Student: The target is the Halobacterial output domain-containing protein from Nocardioides seonyuensis.

Target sequence: MTTSNGSAAGVVLRVRLVSGDSIDVTYEDPGAEDDDALVDHVVSTLSGDSGVLRCRHGDRLLVLYARGVAVIEVAPRGAVL

Starting minibinder: GEEEEEGKLYVFDIPLDSKLRAALSYVLFFLRAAGIRFIAVLKGDRLRLYIRPKNLSKKELRKIIEAAKRRAEAYLAAEAAQ

Predicted starting complex, target first:
Amino acid sequence: MTTSNGSAAGVVLRVRLVSGDSIDVTYEDPGAEDDDALVDHVVSTLSGDSGVLRCRHGDRLLVLYARGVAVIEVAPRGAVL
Amino acid sequence: GEEEEEGKLYVFDIPLDSKLRAALSYVLFFLRAAGIRFIAVLKGDRLRLYIRPKNLSKKELRKIIEAAKRRAEAYLAAEAAQ
Repeated sequence: MTTSNGSAAGVVLRVRLVSGDSIDVTYEDPGAEDDDALVDHVVSTLSGDSGVLRCRHGDRLLVLYARGVAVIEVAPRGAVL
Repeated sequence: GEEEEEGKLYVFDIPLDSKLRAALSYVLFFLRAAGIRFIAVLKGDRLRLYIRPKNLSKKELRKIIEAAKRRAEAYLAAEAAQ
């Protein structure tokens, strides 16, 4: 409960859009046990009825549409993006 | 409709050697050109494709994926020769 810069349960994803553009986003879920669980939640959400993922780019909330996503890259822990 | 449940989600785990990883953009392009809707997740040397088919069996999907891989590698090889 004292961590200021550590991630509690988050993963950094590089999202390549179908346009060719890329954007790095953070997806957080406090209940997730590890990165694989976080990725499973992202896929489940994008594959679901809405096909819409809420995530963050810096301080901004982003709404990603599944139709606009070409590939999701999961950064290794400790990698600088 | 009567079938409100989400369709079956097929998962394909594809290990990426150096050649296939270099052709990855082309693999995804050829899959999309074949009309396949998917979510692709890349982590390390693994590509995982999540596909919810409409009228394709898993065997048919695997054939399409293998064809896209071969076409992508051939395209990259031809491009590199230039």

Tutor: Every structure and binding outcome here comes from computation, not from laboratory measurement.

Student: If p.Arg32Phe/p.Lys58Glu were made, would predicted binding suffer?

Tutor: Yes, severely. The binder's Arg32, in its first helix, grazes target Val18, Val69 and Ala70, while Lys58, in its second, has no lasting contact. The candidate finds no reliable pose, and this pairing cannot show which change is responsible.

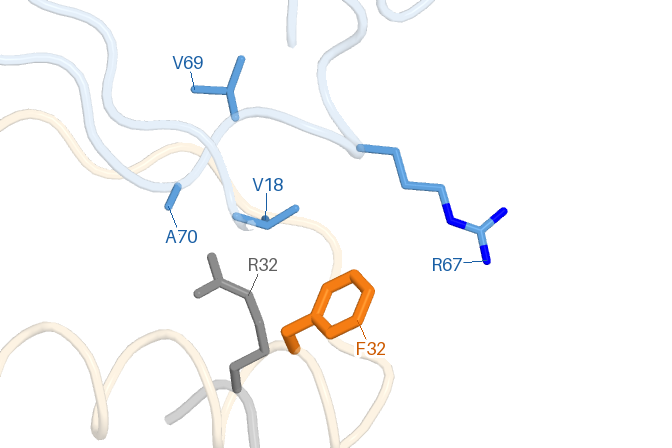
Close-up of p.Arg32Phe, with the old side chain gray, the new one orange, and target Val18, Arg67, Val69 and Ala70 blue. These views use one predicted model apiece and draw its polar contacts as dashes; the text follows the consensus of the predictions, so the two can differ.

Student: Does p.Arg32His undermine what the running best already does well?

Tutor: Yes, predicted binding falls steeply. The same light contacts give way to an uncertain placement, so changing binder position 32 alone can do the damage. Perhaps a rigid ring fits poorly where a flexible chain can adjust.

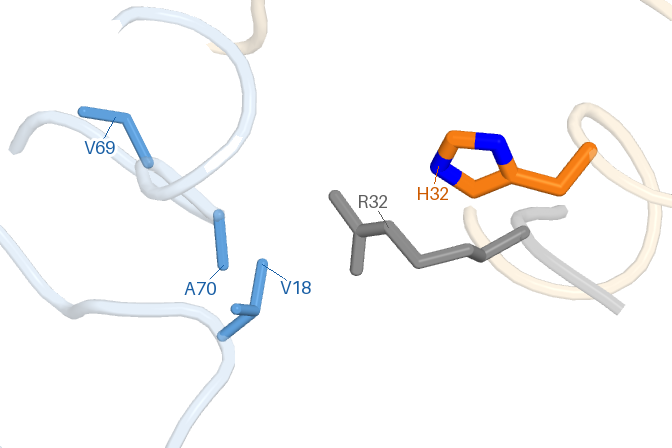
Close-up of p.Arg32His with target Val18, Val69 and Ala70.

Student: Is the p.Leu42Ile candidate worth pursuing?

Tutor: Yes, it is predicted to bind better and becomes the running best. Binder position 42, in the second strand, keeps its backbone hydrogen bonds to target Ile72 and Val74 and its packing against Glu73. Isoleucine also reaches target Val71, though binder Val41 loosens against target Val39. Branching at the beta carbon favors strands, so isoleucine may steady this pairing of backbones.

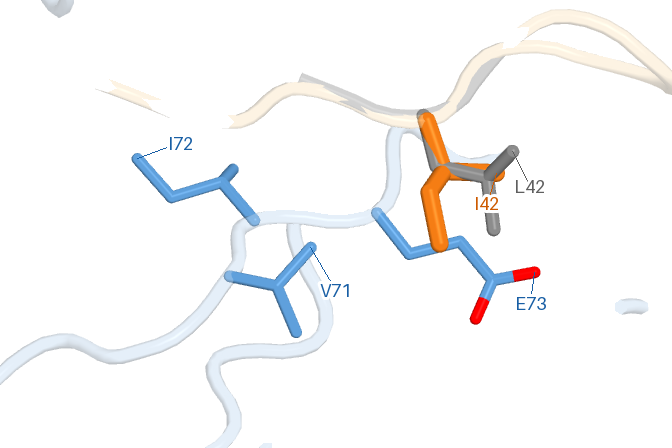
Close-up of p.Leu42Ile with target Val71, Ile72 and Glu73.

Student: Is binding preserved, improved or reduced following p.Ala40Phe/p.Ile42Gln?

Tutor: Greatly reduced in the prediction, with no dependable pose. Binder Ala40 hydrogen-bonds through its backbone to target Ile72, so both changes fall on the pairing strand. Added bulk at 40 or polarity at 42 could each disturb it.

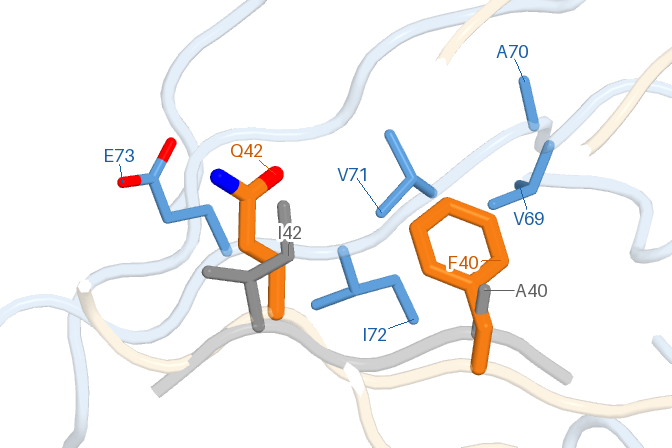
Close-up of p.Ala40Phe/p.Ile42Gln, overlaid on the earlier design's pose, with target Val69, Ala70, Val71, Ile72 and Glu73.

Student: Would binding suffer with p.Ile42Phe?

Tutor: Yes, a large loss is predicted. Where binder Ile42 fits against target Val71 and Glu73, phenylalanine leaves the complex without a convincing arrangement. Being hydrophobic is apparently not enough, and the ring may be too large.

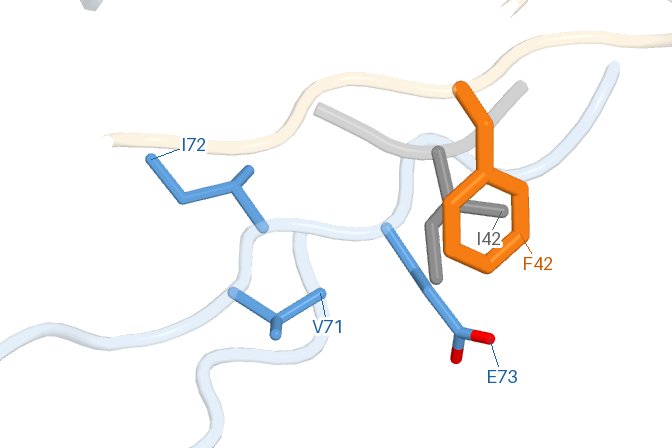
Close-up of p.Ile42Phe with target Val71, Ile72 and Glu73.

Student: Does p.Ala40Pro/p.Ile42Leu undermine the running best?

Tutor: Yes, computed binding is far weaker, though the contacts don't show why. Binder Pro40 keeps a backbone bond to target Ile72 and packs against Ala70 and Val71, while Leu42 retains isoleucine's partners. Returning to leucine presumably costs something, and proline, lacking an amide hydrogen, generally suits strands poorly.

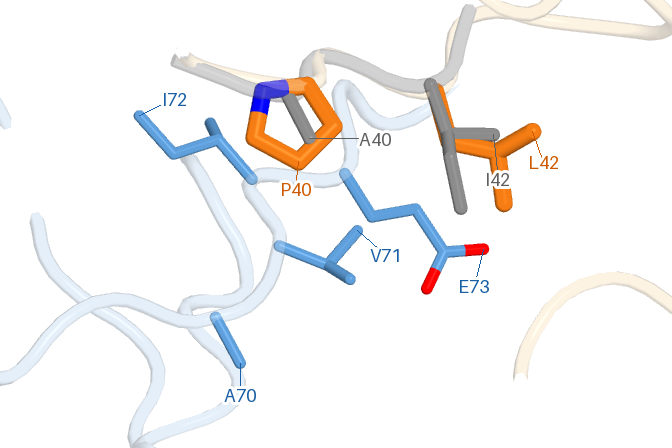
Close-up of p.Ala40Pro/p.Ile42Leu with target Ala70, Val71, Ile72 and Glu73.

Student: Is p.Tyr50Phe worth pursuing?

Tutor: Not for binding, which is predicted to stay about the same. Either ring, on the binder's third strand, rests against Val43 in a target helix, so the hydroxyl seems dispensable. The running best keeps tyrosine.

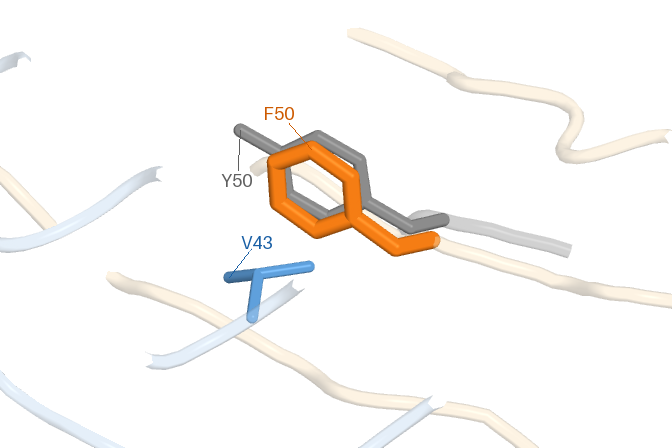
Close-up of p.Tyr50Phe with target Val43.

Student: Is binding preserved, improved or reduced after p.Leu9Phe?

Tutor: Preserved, according to the prediction. Leu9, in a binder loop, only brushes target Ser47, whereas phenylalanine packs against both Ser47 and Val43. Binder Ile39 also settles against target Val43. The extra contact brings no clear benefit, so leucine stays.

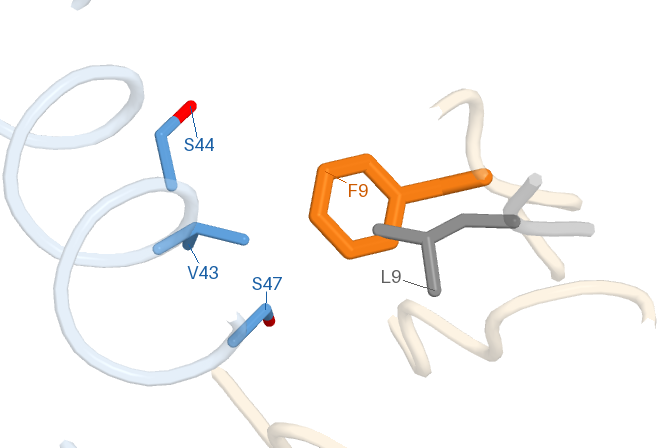
Close-up of p.Leu9Phe with target Val43, Ser44 and Ser47.

Student: If p.Leu28Trp/p.Tyr50Glu were made, would binding suffer?

Tutor: Yes, predicted binding drops sharply, and no trustworthy pose emerges. Leu28, in the binder's first helix, lightly touches target Ala70 and Val71, where tryptophan may be too bulky. Glutamate replaces the ring covering target Val43 with a charge, a poor match for a nonpolar surface. Either could be to blame.

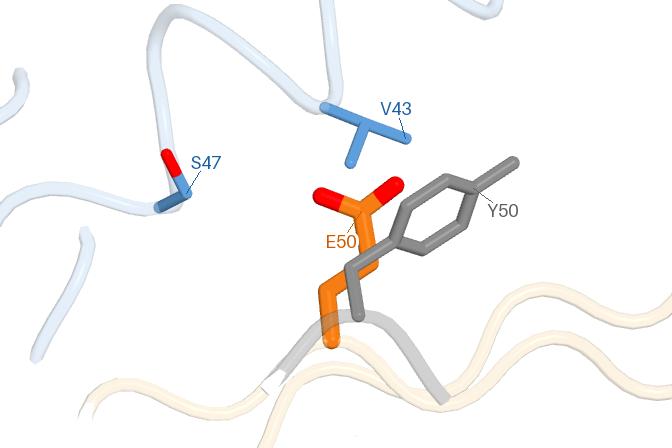
Close-up of p.Tyr50Glu with target Val43 and Ser47.

Student: Does p.Leu24Thr undermine the running best?

Tutor: Yes, it is expected to bind less well. Neither residue at this position in the binder's first helix touches the target consistently, so contacts offer no explanation. Threonine is less favorable in helices and might unsettle the binder's own fold.

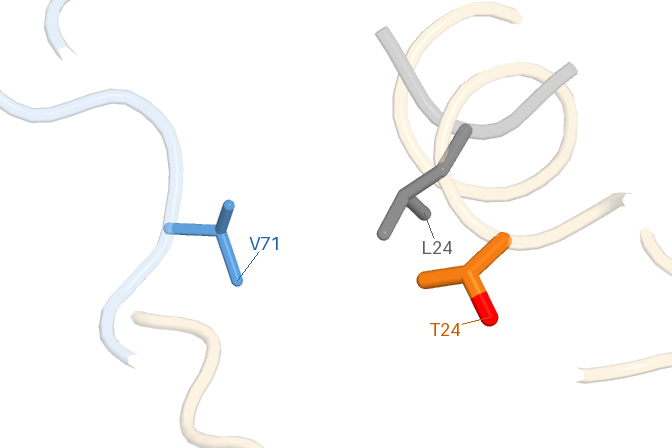
Close-up of p.Leu24Thr with target Val71.

Student: Is the p.Ile42Val/p.Arg52Lys candidate worth pursuing?

Tutor: Not for binding, which is essentially unchanged in the prediction, so neither change is kept. Binder Val42 preserves the backbone bonds and the packing on target Glu73, but loses Val71. In a binder loop, Lys52 packs against target Ser47 and hydrogen-bonds to its backbone, where arginine only skims it. The effects may offset each other, or valine's beta branch may suffice.

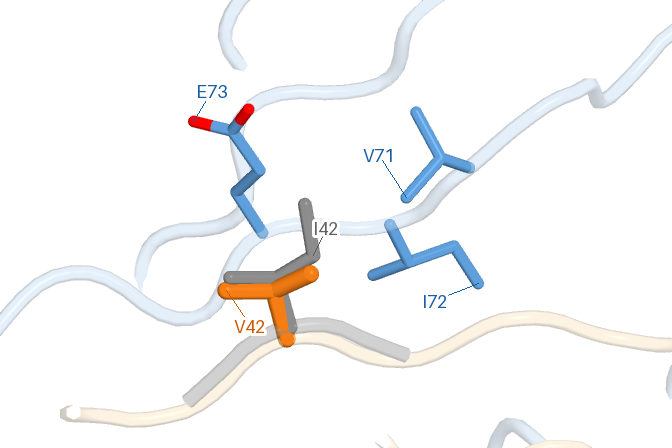
Close-up of p.Ile42Val with target Val71, Ile72 and Glu73.

Student: Is binding preserved, improved or reduced following p.Ile42Asn?

Tutor: Heavily reduced, as modelled. Binder Asn42 keeps the backbone bond to target Ile72 but loses the one to Val74, along with the packing on Val71. Binder Lys43 also slips off target Val74, and binder Arg37 approaches the like-charged target Arg67. Asparagine is polar and a poor strand former, so the pairing probably frays.

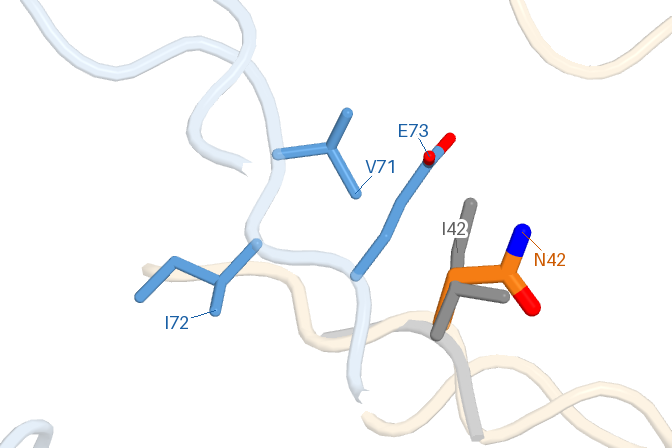
Close-up of p.Ile42Asn with target Val71, Ile72 and Glu73.

Student: Would binding suffer with p.Val41Ala?

Tutor: Yes, the predicted loss is large. Val41, on the binder's pairing strand, lightly touches target Val39, Val43, Ile72 and Val74, while alanine only grazes Ile72. Valine likely helps fill this hydrophobic space between the target's helix and strand, and it also favors strand geometry more than alanine does.

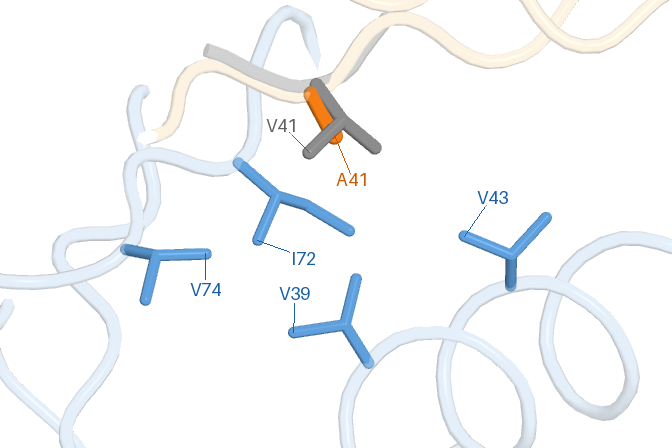
Close-up of p.Val41Ala with target Val39, Val43, Ile72 and Val74.

Student: Does p.Arg32Glu undermine the running best?

Tutor: No, it keeps pace in predicted binding, though it is not adopted. Binder position 32 gives up its faint contact with target Val69 and Ala70, while binder Arg48 gains a salt bridge to target Asp36. Positive charge at 32 thus seems unnecessary, and the earlier losses may reflect ring shape.

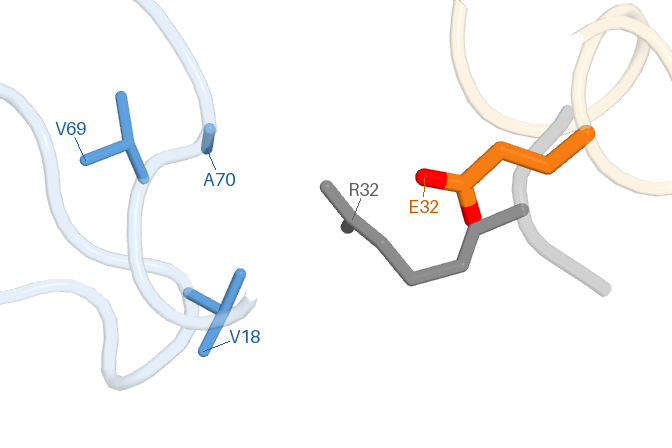
Close-up of p.Arg32Glu with target Val18, Val69 and Ala70.

Student: Is p.Val41Phe worth pursuing?

Tutor: No, it is predicted to bind worse. Valine's light touches become packing against target Val39, Val42, Val43, Ile72 and Val74, and binder Lys43 gains a salt bridge to target Asp35. Those gains don't account for the decline, but the ring may overfill the space and strain the strand pairing.

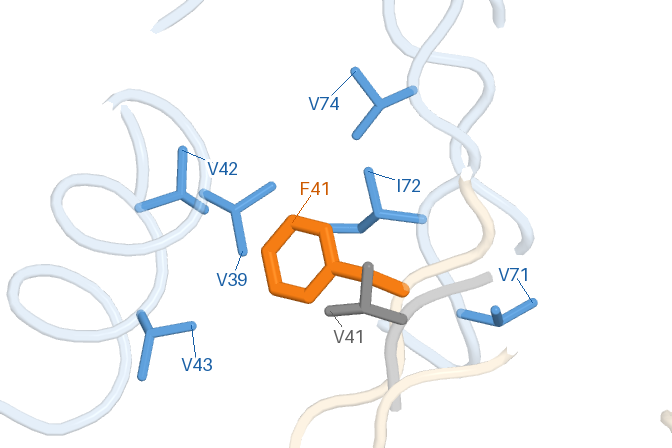
Close-up of p.Val41Phe with target Val39, Val42, Val43, Val71, Ile72 and Val74.

Student: Is binding preserved, improved or reduced following p.Val41Ile/p.Lys43Arg?

Tutor: Improved in the prediction, making this the running best. Binder Ile41 packs against target Val43 and Ile72, which valine only brushes. Binder Arg43 keeps lysine's salt bridge to target Asp36 and its packing on Val74, and binder Leu9 closes on target Ser47. Isoleucine may fill the space more snugly, and arginine's guanidinium suits a carboxylate, but neither change can take sole credit.

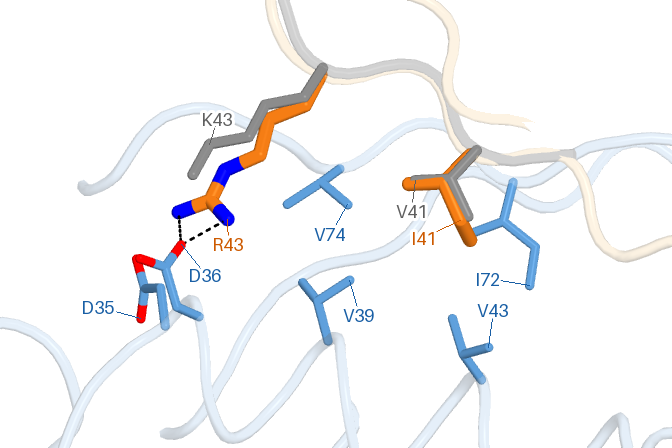
Close-up of p.Val41Ile/p.Lys43Arg with target Asp35, Asp36, Val39, Val43, Ile72 and Val74.

Student: Which design is best overall?

Tutor: The one carrying p.Val41Ile/p.Leu42Ile/p.Lys43Arg. It is predicted to bind far better than the starting design, with a confidently modelled interface.

Final sequence: GEEEEEGKLYVFDIPLDSKLRAALSYVLFFLRAAGIRFIAIIRGDRLRLYIRPKNLSKKELRKIIEAAKRRAEAYLAAEAAQ

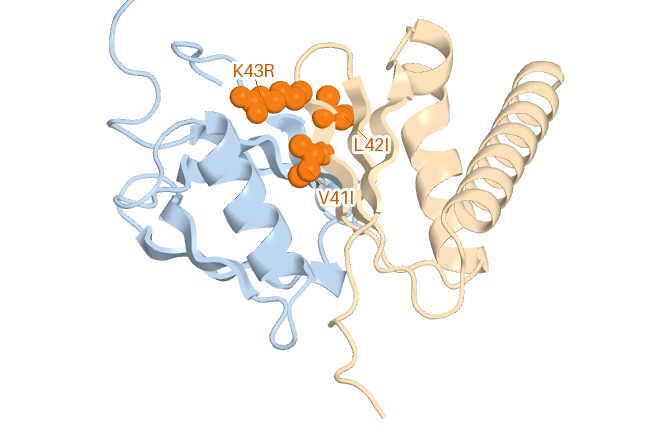
The whole final complex, with the target pale blue, the binder pale orange, and side chains that differ from the start as orange spheres.

Student: What does this target want from a binder?

Tutor: The predictions favor a strand that pairs with target Ile72 and Val74 through the backbones of binder positions 40 and 42. They favor keeping alanine at 40, with medium-sized, beta-branched hydrophobic residues at 41 and 42, and a positive side chain at 43 facing target Asp36.

Around that strand, binder Leu28 covers target Val71, Ile39 meets target Leu46, and an aromatic ring at 50 covers target Val43. Binder Arg32 and Arg52 hydrogen-bond to the backbones of target Val69 and Ser47, respectively, though both appear replaceable.

The predictions disfavor rings at binder positions 32, 41 and 42, alanine at 41, asparagine at 42, threonine at 24 and, less certainly, proline at 40. A side chain's fit appears to matter more than how much of the target it touches.